Nanobody design against Protein yippee-like

The target is the eukaryotic Protein yippee-like: MEDLVGPRLYSCFNCRNHVSLHDDIISKAFQGRNGRAFLFSHAMNISVGPKEDRHLITGLHTVADIYCGDCREVLGWKYVRAYEASQKYKEGKFIFEKAKIVKENW

The starting nanobody, numbered sequentially along its chain: QVQLVESGGGLVQAGGSLRLSCAASGSVSSIRAMGWYRQAPGKERELVAAIYIGDGTAYYADSVKGRFTISRDNAKNTVYLQMNSLKPEDTAVYYCAAGINNVEFSYWGQGTQVTVSS

The predicted pose of the binder on its target:
Amino acid sequence: MEDLVGPRLYSCFNCRNHVSLHDDIISKAFQGRNGRAFLFSHAMNISVGPKEDRHLITGLHTVADIYCGDCREVLGWKYVRAYEASQKYKEGKFIFEKAKIVKENW
Amino acid sequence: QVQLVESGGGLVQAGGSLRLSCAASGSVSSIRAMGWYRQAPGKERELVAAIYIGDGTAYYADSVKGRFTISRDNAKNTVYLQMNSLKPEDTAVYYCAAGINNVEFSYWGQGTQVTVSS
């Protein structure tokens, strides 16, 4: 009998819904509201909230909070637009706060 | 409850320098970052510079890198913006900002006018 080893996952801390892949991490050098955050190229099983302009420490951005698709916990945000050229690499990418996700299938 | 008071704005010729100060009061122990945004008429409020209070890491808008320097005096709960090689396009109201998390600013000063004449 052989096991199929799936990708290393991150899941919602509250309900274990799968929300992102370890291999999709762009950077671990981000900050969330309550600790560290990771920037991801993709997200799954989430819903995107309303767009809001926010005055981030790194400049004006349009962002939307992202919610777990199952339990509706806020897990982070999506960068919709960055107004500084040096920050545009974030556009279309997702922040998951480390405290809001757990490792699964590691 | 954080209050921010800016000072040091004024009129200066292109190529000149100004130094802005921003003093924080109130719940100052909760502050994680301070900085400046600016707003010219008809434009969005845009970042100028920011500094984390704990480790002193600074960020600058692309348009001011190499010309402006942000610094802090934690004993006085004050940050400074040294603005050198000023250009007419730096003309704006400069707002001091403070954040109580490591992500975004949520407290604002009243603003100080900086006008750079050609």
């Amino acid at each position: 009998m052989e096991d199929l080893v799936g990708p290393r996952l991150y899941s919602c801390f509250n309900c274990r819904n799968h929300v992102s892949l370890h291999d999709d991490i762009i950077s671990k050098a981000f900050q969330g509201r309550n600790g560290r955050a990771f920037l991801f190229s993709h997200a799954m099983n989430i819903s995107v909230g309303p767009k809001e302009d926010r005055h981030l420490i790194t400049g004006l951005h349009t962002v939307a909070d992202i919610y777990c698709g199952d339990c509706r916990e806020v897990l982070g945000w999506k960068y919709v637009r960055a107004y500084e050229a040096s920050q545009k690499y974030k556009e279309g990418k997702f922040i998951f706060e480390k405290a809001k996700i757990v490792k699964e299938n590691w | 409850q954080v209050q921010l008071v800016e000072s040091g704005g004024g009129l200066v010729q292109a190529g000149g320098s100004l130094r802005l100060s921003c003093a924080a009061s109130g719940s100052v122990s909760s502050i994680r970052a301070m900085g400046w945004y600016r707003q010219a008429p008809g434009k969005e409020r845009e970042l100028v510079a920011a500094i984390y209070i704990g480790d002193g890491t600074a960020y600058y808008a692309d348009s001011v890198k190499g010309r402006f320097t942000i610094s802090r005096d934690n004993a006085k709960n004050t940050v400074y913006l040294q603005m050198n090689s000023l250009k007419p396009e730096d003309t704006a109201v400069y707002y001091c900002a403070a954040g109580i998390n490591n992500v975004e600013f949520s407290y604002w000063g009243q603003g100080t006018q900086v006008t750079v004449s050609s």

All structures and binding effects here come from computation, not experiment.

Step 1 makes V103Y, E104I and F105L in CDR3 of the starting design, the first parent. Val103 touches target Gly32, Arg33 and Trp77, Glu104 forms a salt bridge with target Arg33, and Phe105 lies against target Ile57. Predicted affinity falls sharply. The variant cannot be placed reliably on the target, and the loss cannot be traced to any one replacement.

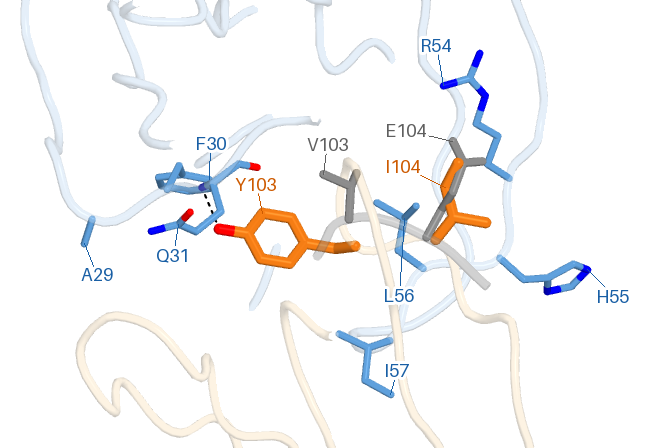
V103Y and E104I near target Gln31, His55 and Ile57, with old side chains gray, new ones orange and target residues blue. These views use one predicted model apiece and draw its polar contacts as dashes; the text counts only contacts that most of the models share.

Step 2 is N102I, at a CDR3 residue resting against target Gln31. Predicted binding is greatly reduced. Ile102 keeps that contact, but binder Asn101 leaves target Arg33 and framework Asp62 loses hydrogen bonds to target Glu84 and Ser86. A branched, nonpolar side chain may suit this part of the loop poorly.

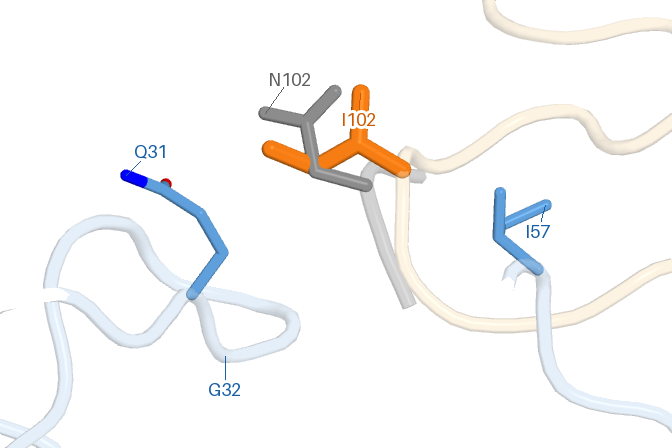
N102I with target Gln31, Gly32 and Ile57.

Step 3 combines N102R, E104P and F105L, replacing residues that meet target Gln31, Arg33 and Ile57, respectively. Computed binding goes far down, and no dependable complex emerges. Proline cannot form the salt bridge and restricts the backbone, although the other replacements may matter as much.

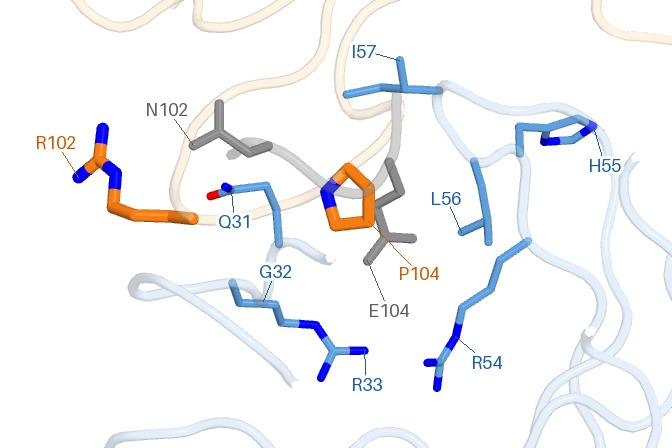
E104P and N102R overlaid on the parent's pose, near target Gln31, Arg33 and His55.

Step 4 makes Y52R and I53L in CDR2 and N101G in CDR3. Tyr52 touches target Ile57, Ile53 has no lasting contact, and Asn101 touches target Arg33. The variant is far inferior by the computed score. The nanobody shifts, Arg52 only grazes target Gln31 and Ile57, and neither Leu53 nor Gly101 engages the target. Weaker packing probably contributes.

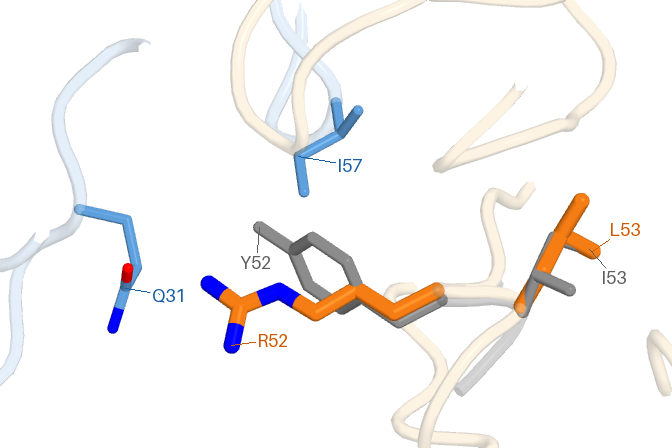
Y52R and I53L with target Gln31 and Ile57.

Step 5 pairs N102D with V103L. Asn102 touches target Gln31, while Val103 meets target Gly32, Arg33 and Trp77 and bonds backbone to backbone with target Ile57. Predicted affinity falls. Asp102 reaches target Phe30 and hydrogen bonds to the Gln31 backbone, and Leu103 stays against target Arg33 and Trp77. However, the bond to Ile57 and the salt bridge from binder Glu104 are lost, which may outweigh the gains.

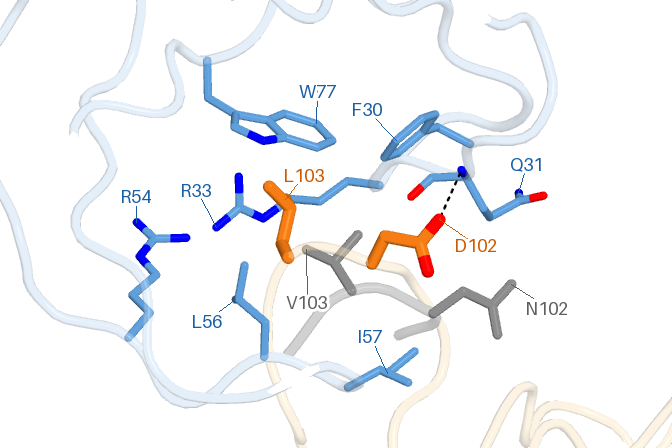
V103L and N102D with target Phe30, Gln31, Arg33 and Trp77.

Step 6 is R32Y, at a CDR1 position with no persistent target contact. The replacement is predicted to be harmful. Tyr32 makes no lasting contact either, and binder Asp62 loses a hydrogen bond to target Ser86. The contacts offer little explanation for this.

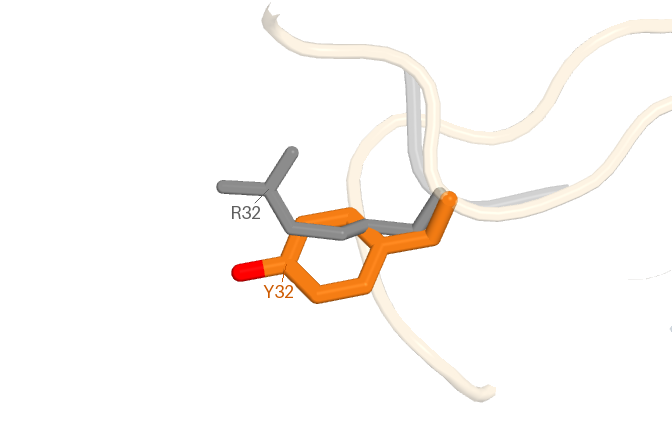
R32Y, with no target residue close enough to be drawn.

Step 7 tries N102D alone, replacing the amide beside target Gln31 with a carboxylate. Computed binding drops steeply, and the binding position becomes uncertain. The result is poorer than in step 5, suggesting that Asp102 is better tolerated next to Leu103 than next to Val103.

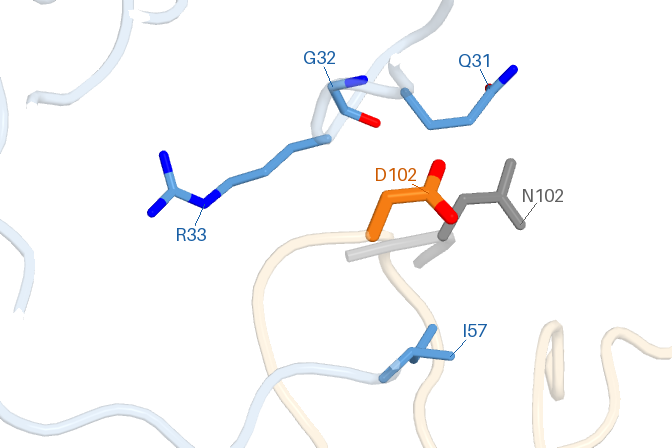
N102D overlaid on the parent's pose, near target Gln31, Gly32 and Arg33.

Step 8 makes A33L in CDR1, Y59Q in CDR2 and V103I in CDR3. Ala33 touches target Ile57, Tyr59 touches target Thr58, and Val103 reaches target Arg33 and Trp77. Predicted binding is much reduced, with no trustworthy placement. Crowding around Ile57 and loss of the ring against Thr58 are both plausible causes.

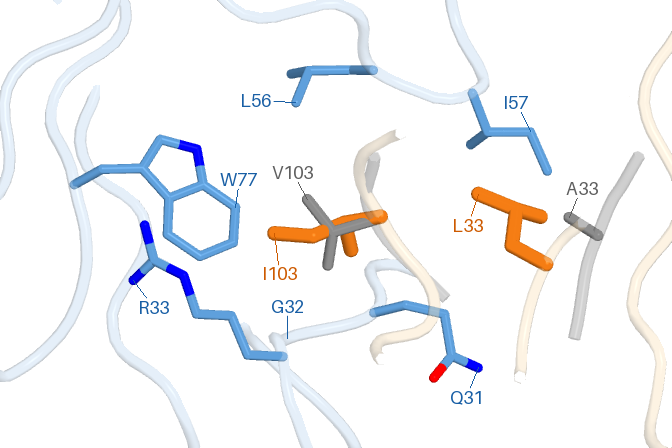
V103I and A33L with target Arg33, Ile57 and Trp77.

Step 9 combines N102D, V103L and F105M. Asn102 and Val103 contact the target's Gln31 to Arg33 stretch, and Phe105 rests on target Ile57 while bonding to the His55 backbone. Predicted affinity rises, and this variant becomes the parent. Met105 keeps those contacts, while Asp102 and Leu103 sit much as in step 5. Binder Arg32 now touches target Gln31 and Ile57 and hydrogen bonds to the Ala29 backbone, though framework contacts with target Leu60 are lost. Only F105M separates this variant from step 5, so flexible methionine probably accommodates the altered loop better than a rigid ring does.

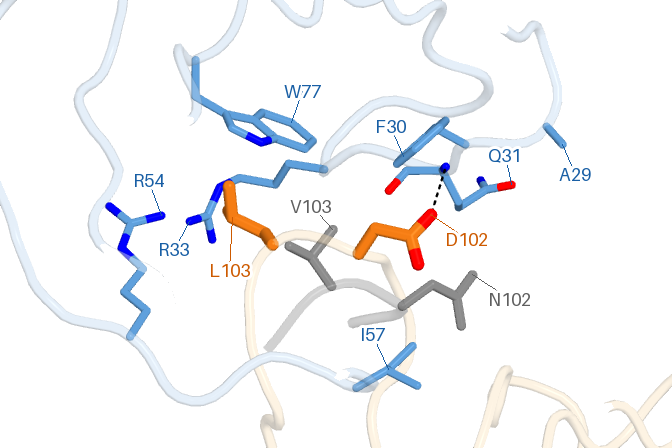
V103L and N102D with target Phe30, Gln31, Arg33 and Trp77.

Step 10 is D102F. Asp102 lies against target Phe30 and hydrogen bonds to the target's Gln31 backbone. The replacement is predicted to be very harmful, and no reliable complex is found. Phenylalanine has no side-chain hydrogen bonding group and is probably too bulky here.

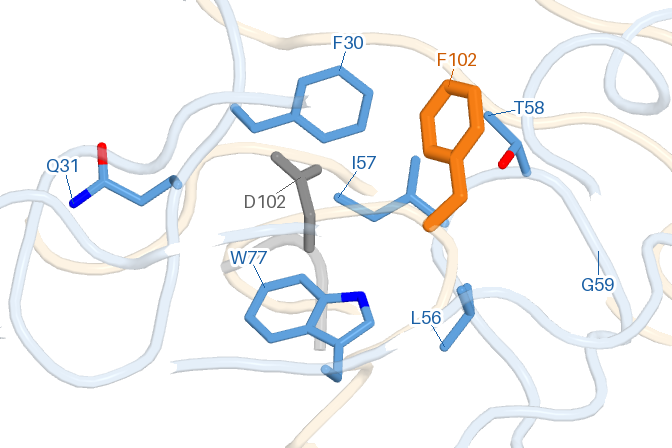
D102F overlaid on the parent's pose, near target Phe30, Gln31 and Ile57.

Step 11 makes R32K, D102E and L103I. Arg32 and Asp102 bond to the target backbone at Ala29 and Gln31, respectively, and Leu103 touches target Arg33 and Trp77. Predicted affinity falls a long way, and the model cannot settle on a placement. Each replacement preserves charge or hydrophobicity, so reach and branching seem to matter somewhere in this group.

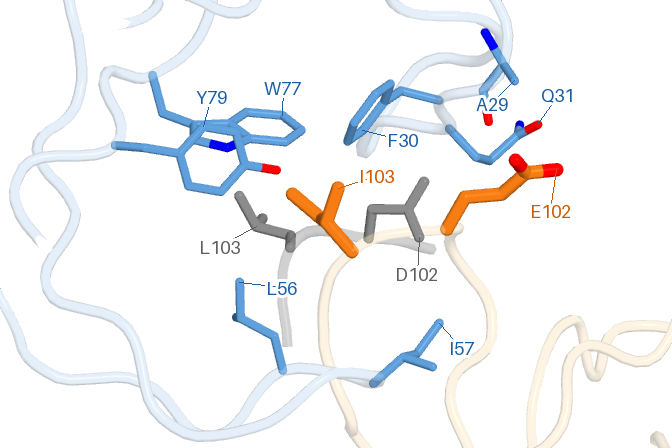
D102E and L103I overlaid on the parent's pose, near target Phe30, Gln31 and Trp77.

Step 12 is E104Q. In this parent, Glu104 lies against target Arg54 and no longer has its salt bridge to Arg33. Computed binding goes up, and Gln104 is carried into the new parent. It keeps the Arg54 contact, and binder Asp102 packs against target Gln31 again. With no salt bridge to repay the cost of shielding a charge from water, a neutral amide of similar size may fit more easily.

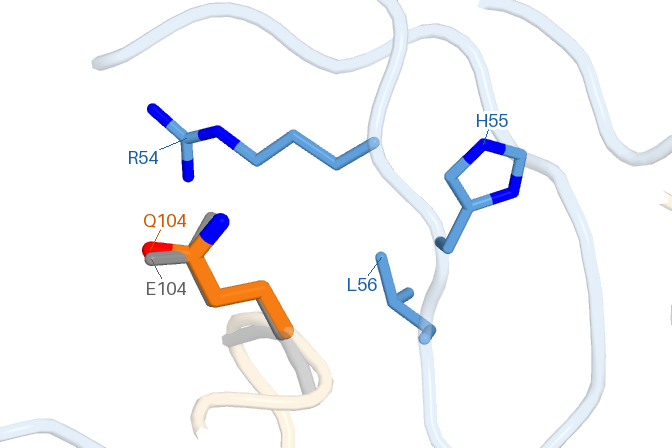
E104Q with target Arg54, His55 and Leu56.

Step 13 brings N101M, L103W and M105L. Asn101 touches target Gln31 and Gly32, Leu103 touches target Arg33 and Trp77, and Met105 touches target His55 and Ile57. By the computed score the variant is far inferior, and its placement is unreliable. Tryptophan may overfill the space at 103, but it is not tested alone.

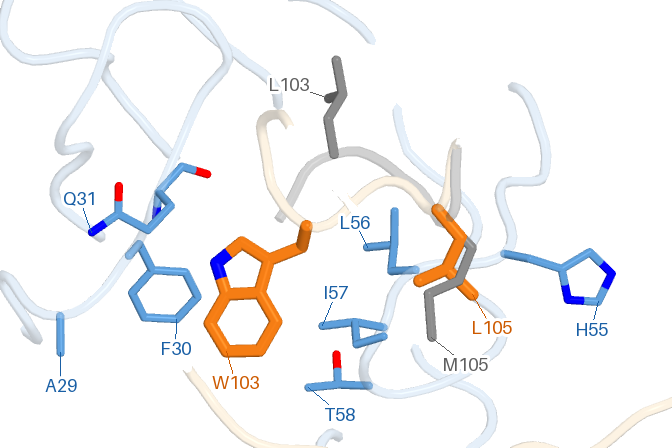
L103W and M105L with target Phe30, Gln31, His55 and Ile57.

Step 14 makes R32Q, Y59E and, in CDR3, I100T. Arg32 contacts target Ala29, Gln31 and Ile57, Tyr59 rests on target Thr58, and Ile100 only brushes target Gln31. Predicted binding is severely reduced, leaving no credible complex. All the replacements shorten side chains or make them more polar, which could weaken packing around the target's Ile57 loop.

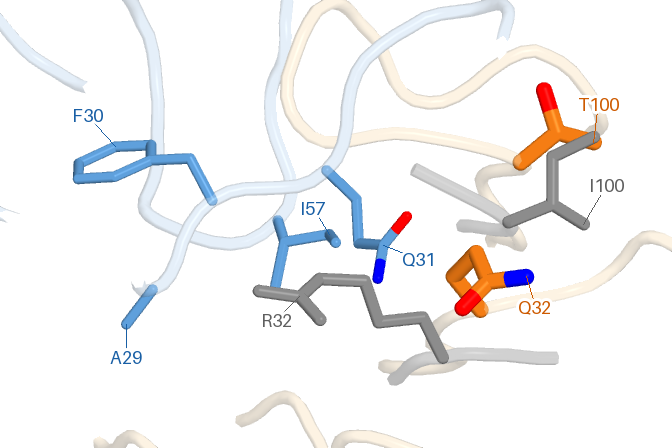
R32Q and I100T with target Ala29, Gln31 and Ile57.

Step 15 tries Y52R alone, replacing the CDR2 ring that lies against target Ile57. Computed binding goes down sharply. Arg52 still touches Ile57 and binder Met105 gains target Leu56, but binder Arg32 loses its hold on target Ala29 and Ile57. A charged chain is probably a poorer cover for isoleucine than a ring, and it may repel Arg32.

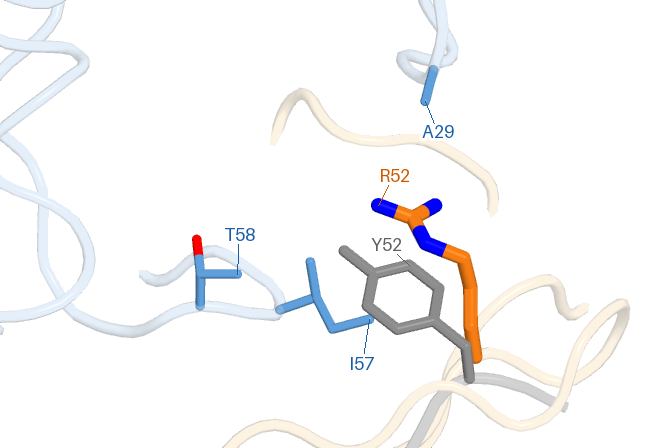
Y52R with target Ala29, Ile57 and Thr58.

Step 16 pairs I100T with M105Y. Ile100 skims target Gln31, while Met105 touches target His55 and Ile57 and bonds to the His55 backbone. Predicted affinity falls substantially. Thr100 remains marginal. Tyr105 meets target Leu56 and Ile57 and bonds to the Ile57 backbone, but loses His55, and binder Arg32 leaves Ile57. The ring may displace its neighbors, though I100T could share the cost.

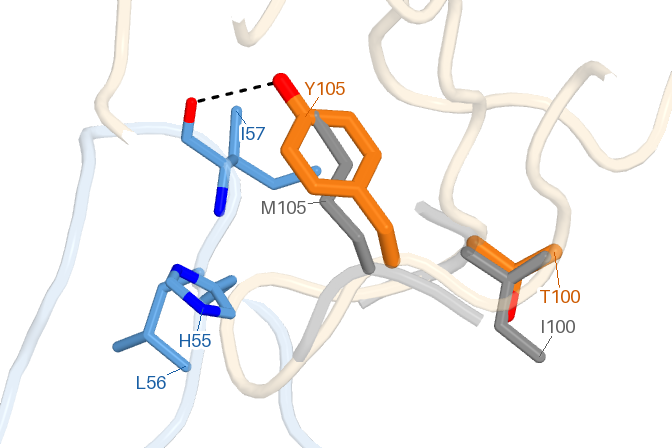
M105Y and I100T with target His55, Leu56 and Ile57.

Step 17 restores starting residues with L103V and M105F. Leu103 touches target Arg33 and Trp77, and Met105 touches target His55 and Ile57. The pair is predicted to be highly harmful, and no convincing placement results. As in step 7, Asp102 now sits with Val103 and Phe105, supporting the idea that these positions depend on one another.

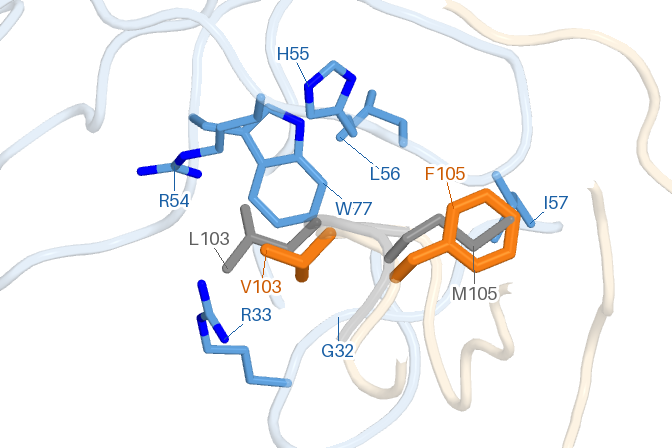
L103V and M105F with target Arg33, His55, Ile57 and Trp77.

Step 18 combines R32Y with S106P in CDR3. Arg32 touches target Gln31 and Ile57 and bonds to the Ala29 backbone, whereas Ser106 has no regular contact. Predicted binding is improved, and both replacements are kept. Tyr32 lies against target Gln31 and Ile57, and Pro106 stays off the target. Binder Asn101 gains a hydrogen bond to the target's Gly32 backbone, and binder Leu103 bonds to target Arg54 and reaches Val63. Binder Met105 loses its bond to His55, and Asp102 its packing against Gln31. Unlike in step 6, the tyrosine reaches the target, and proline may stiffen CDR3, but their contributions cannot be separated.

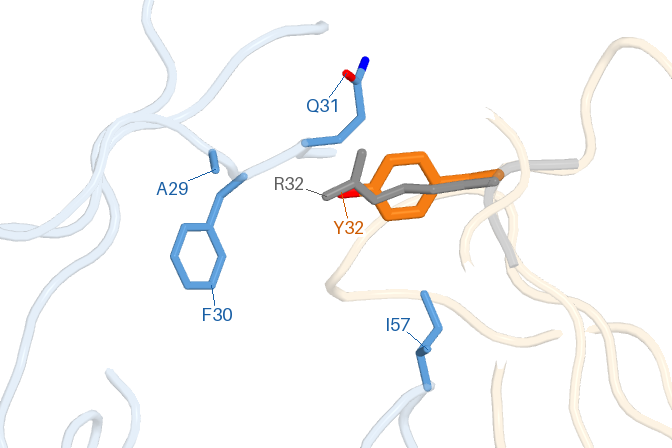
R32Y with target Ala29, Phe30, Gln31 and Ile57.

The step 18 variant is the best overall, carrying R32Y, N102D, V103L, E104Q, F105M and S106P. Its modelled interface is confident, and its predicted affinity is far above that of the start.

Its sequence is: QVQLVESGGGLVQAGGSLRLSCAASGSVSSIYAMGWYRQAPGKERELVAAIYIGDGTAYYADSVKGRFTISRDNAKNTVYLQMNSLKPEDTAVYYCAAGINDLQMPYWGQGTQVTVSS

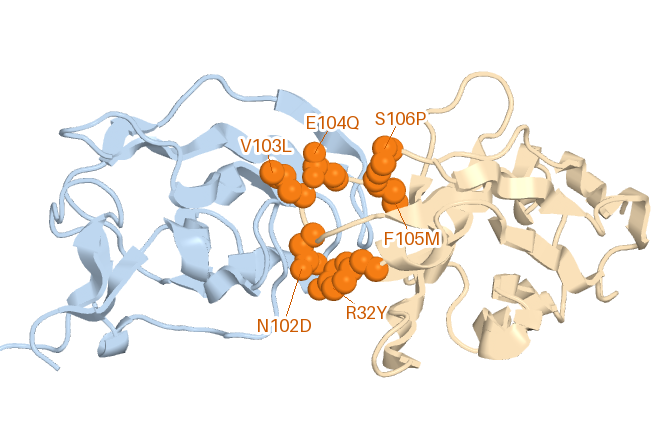
The final complex, with the target pale blue, the binder pale orange and side chains that differ from the start as orange spheres.

The predictions favor a binder that surrounds target Ile57 with largely nonpolar surface, here from Tyr32, Ala33, Ala50, Tyr52 and Met105. Binder Tyr37, Leu47, Tyr59 and Trp108 cover the rest of the target's His55 to Gly59 stretch, with Tyr37 bonding to its backbone. In CDR3, they favor short polar residues at 101 and 102 for the target backbone at Gly32 and Gln31, leucine at 103 against target Arg33, Val63 and Trp77, neutral glutamine at 104 and flexible methionine at 105.

Asp102 is favored only alongside Leu103 and Met105, and Tyr32 only with the remodelled CDR3 that includes Pro106. The predictions argue against arginine at binder position 52, isoleucine or phenylalanine at 102, and phenylalanine at 105 once Asp102 and Leu103 are present. Aromatic residues at 103 and tyrosine or leucine at 105 also look unpromising, although they appear only in combination with other replacements.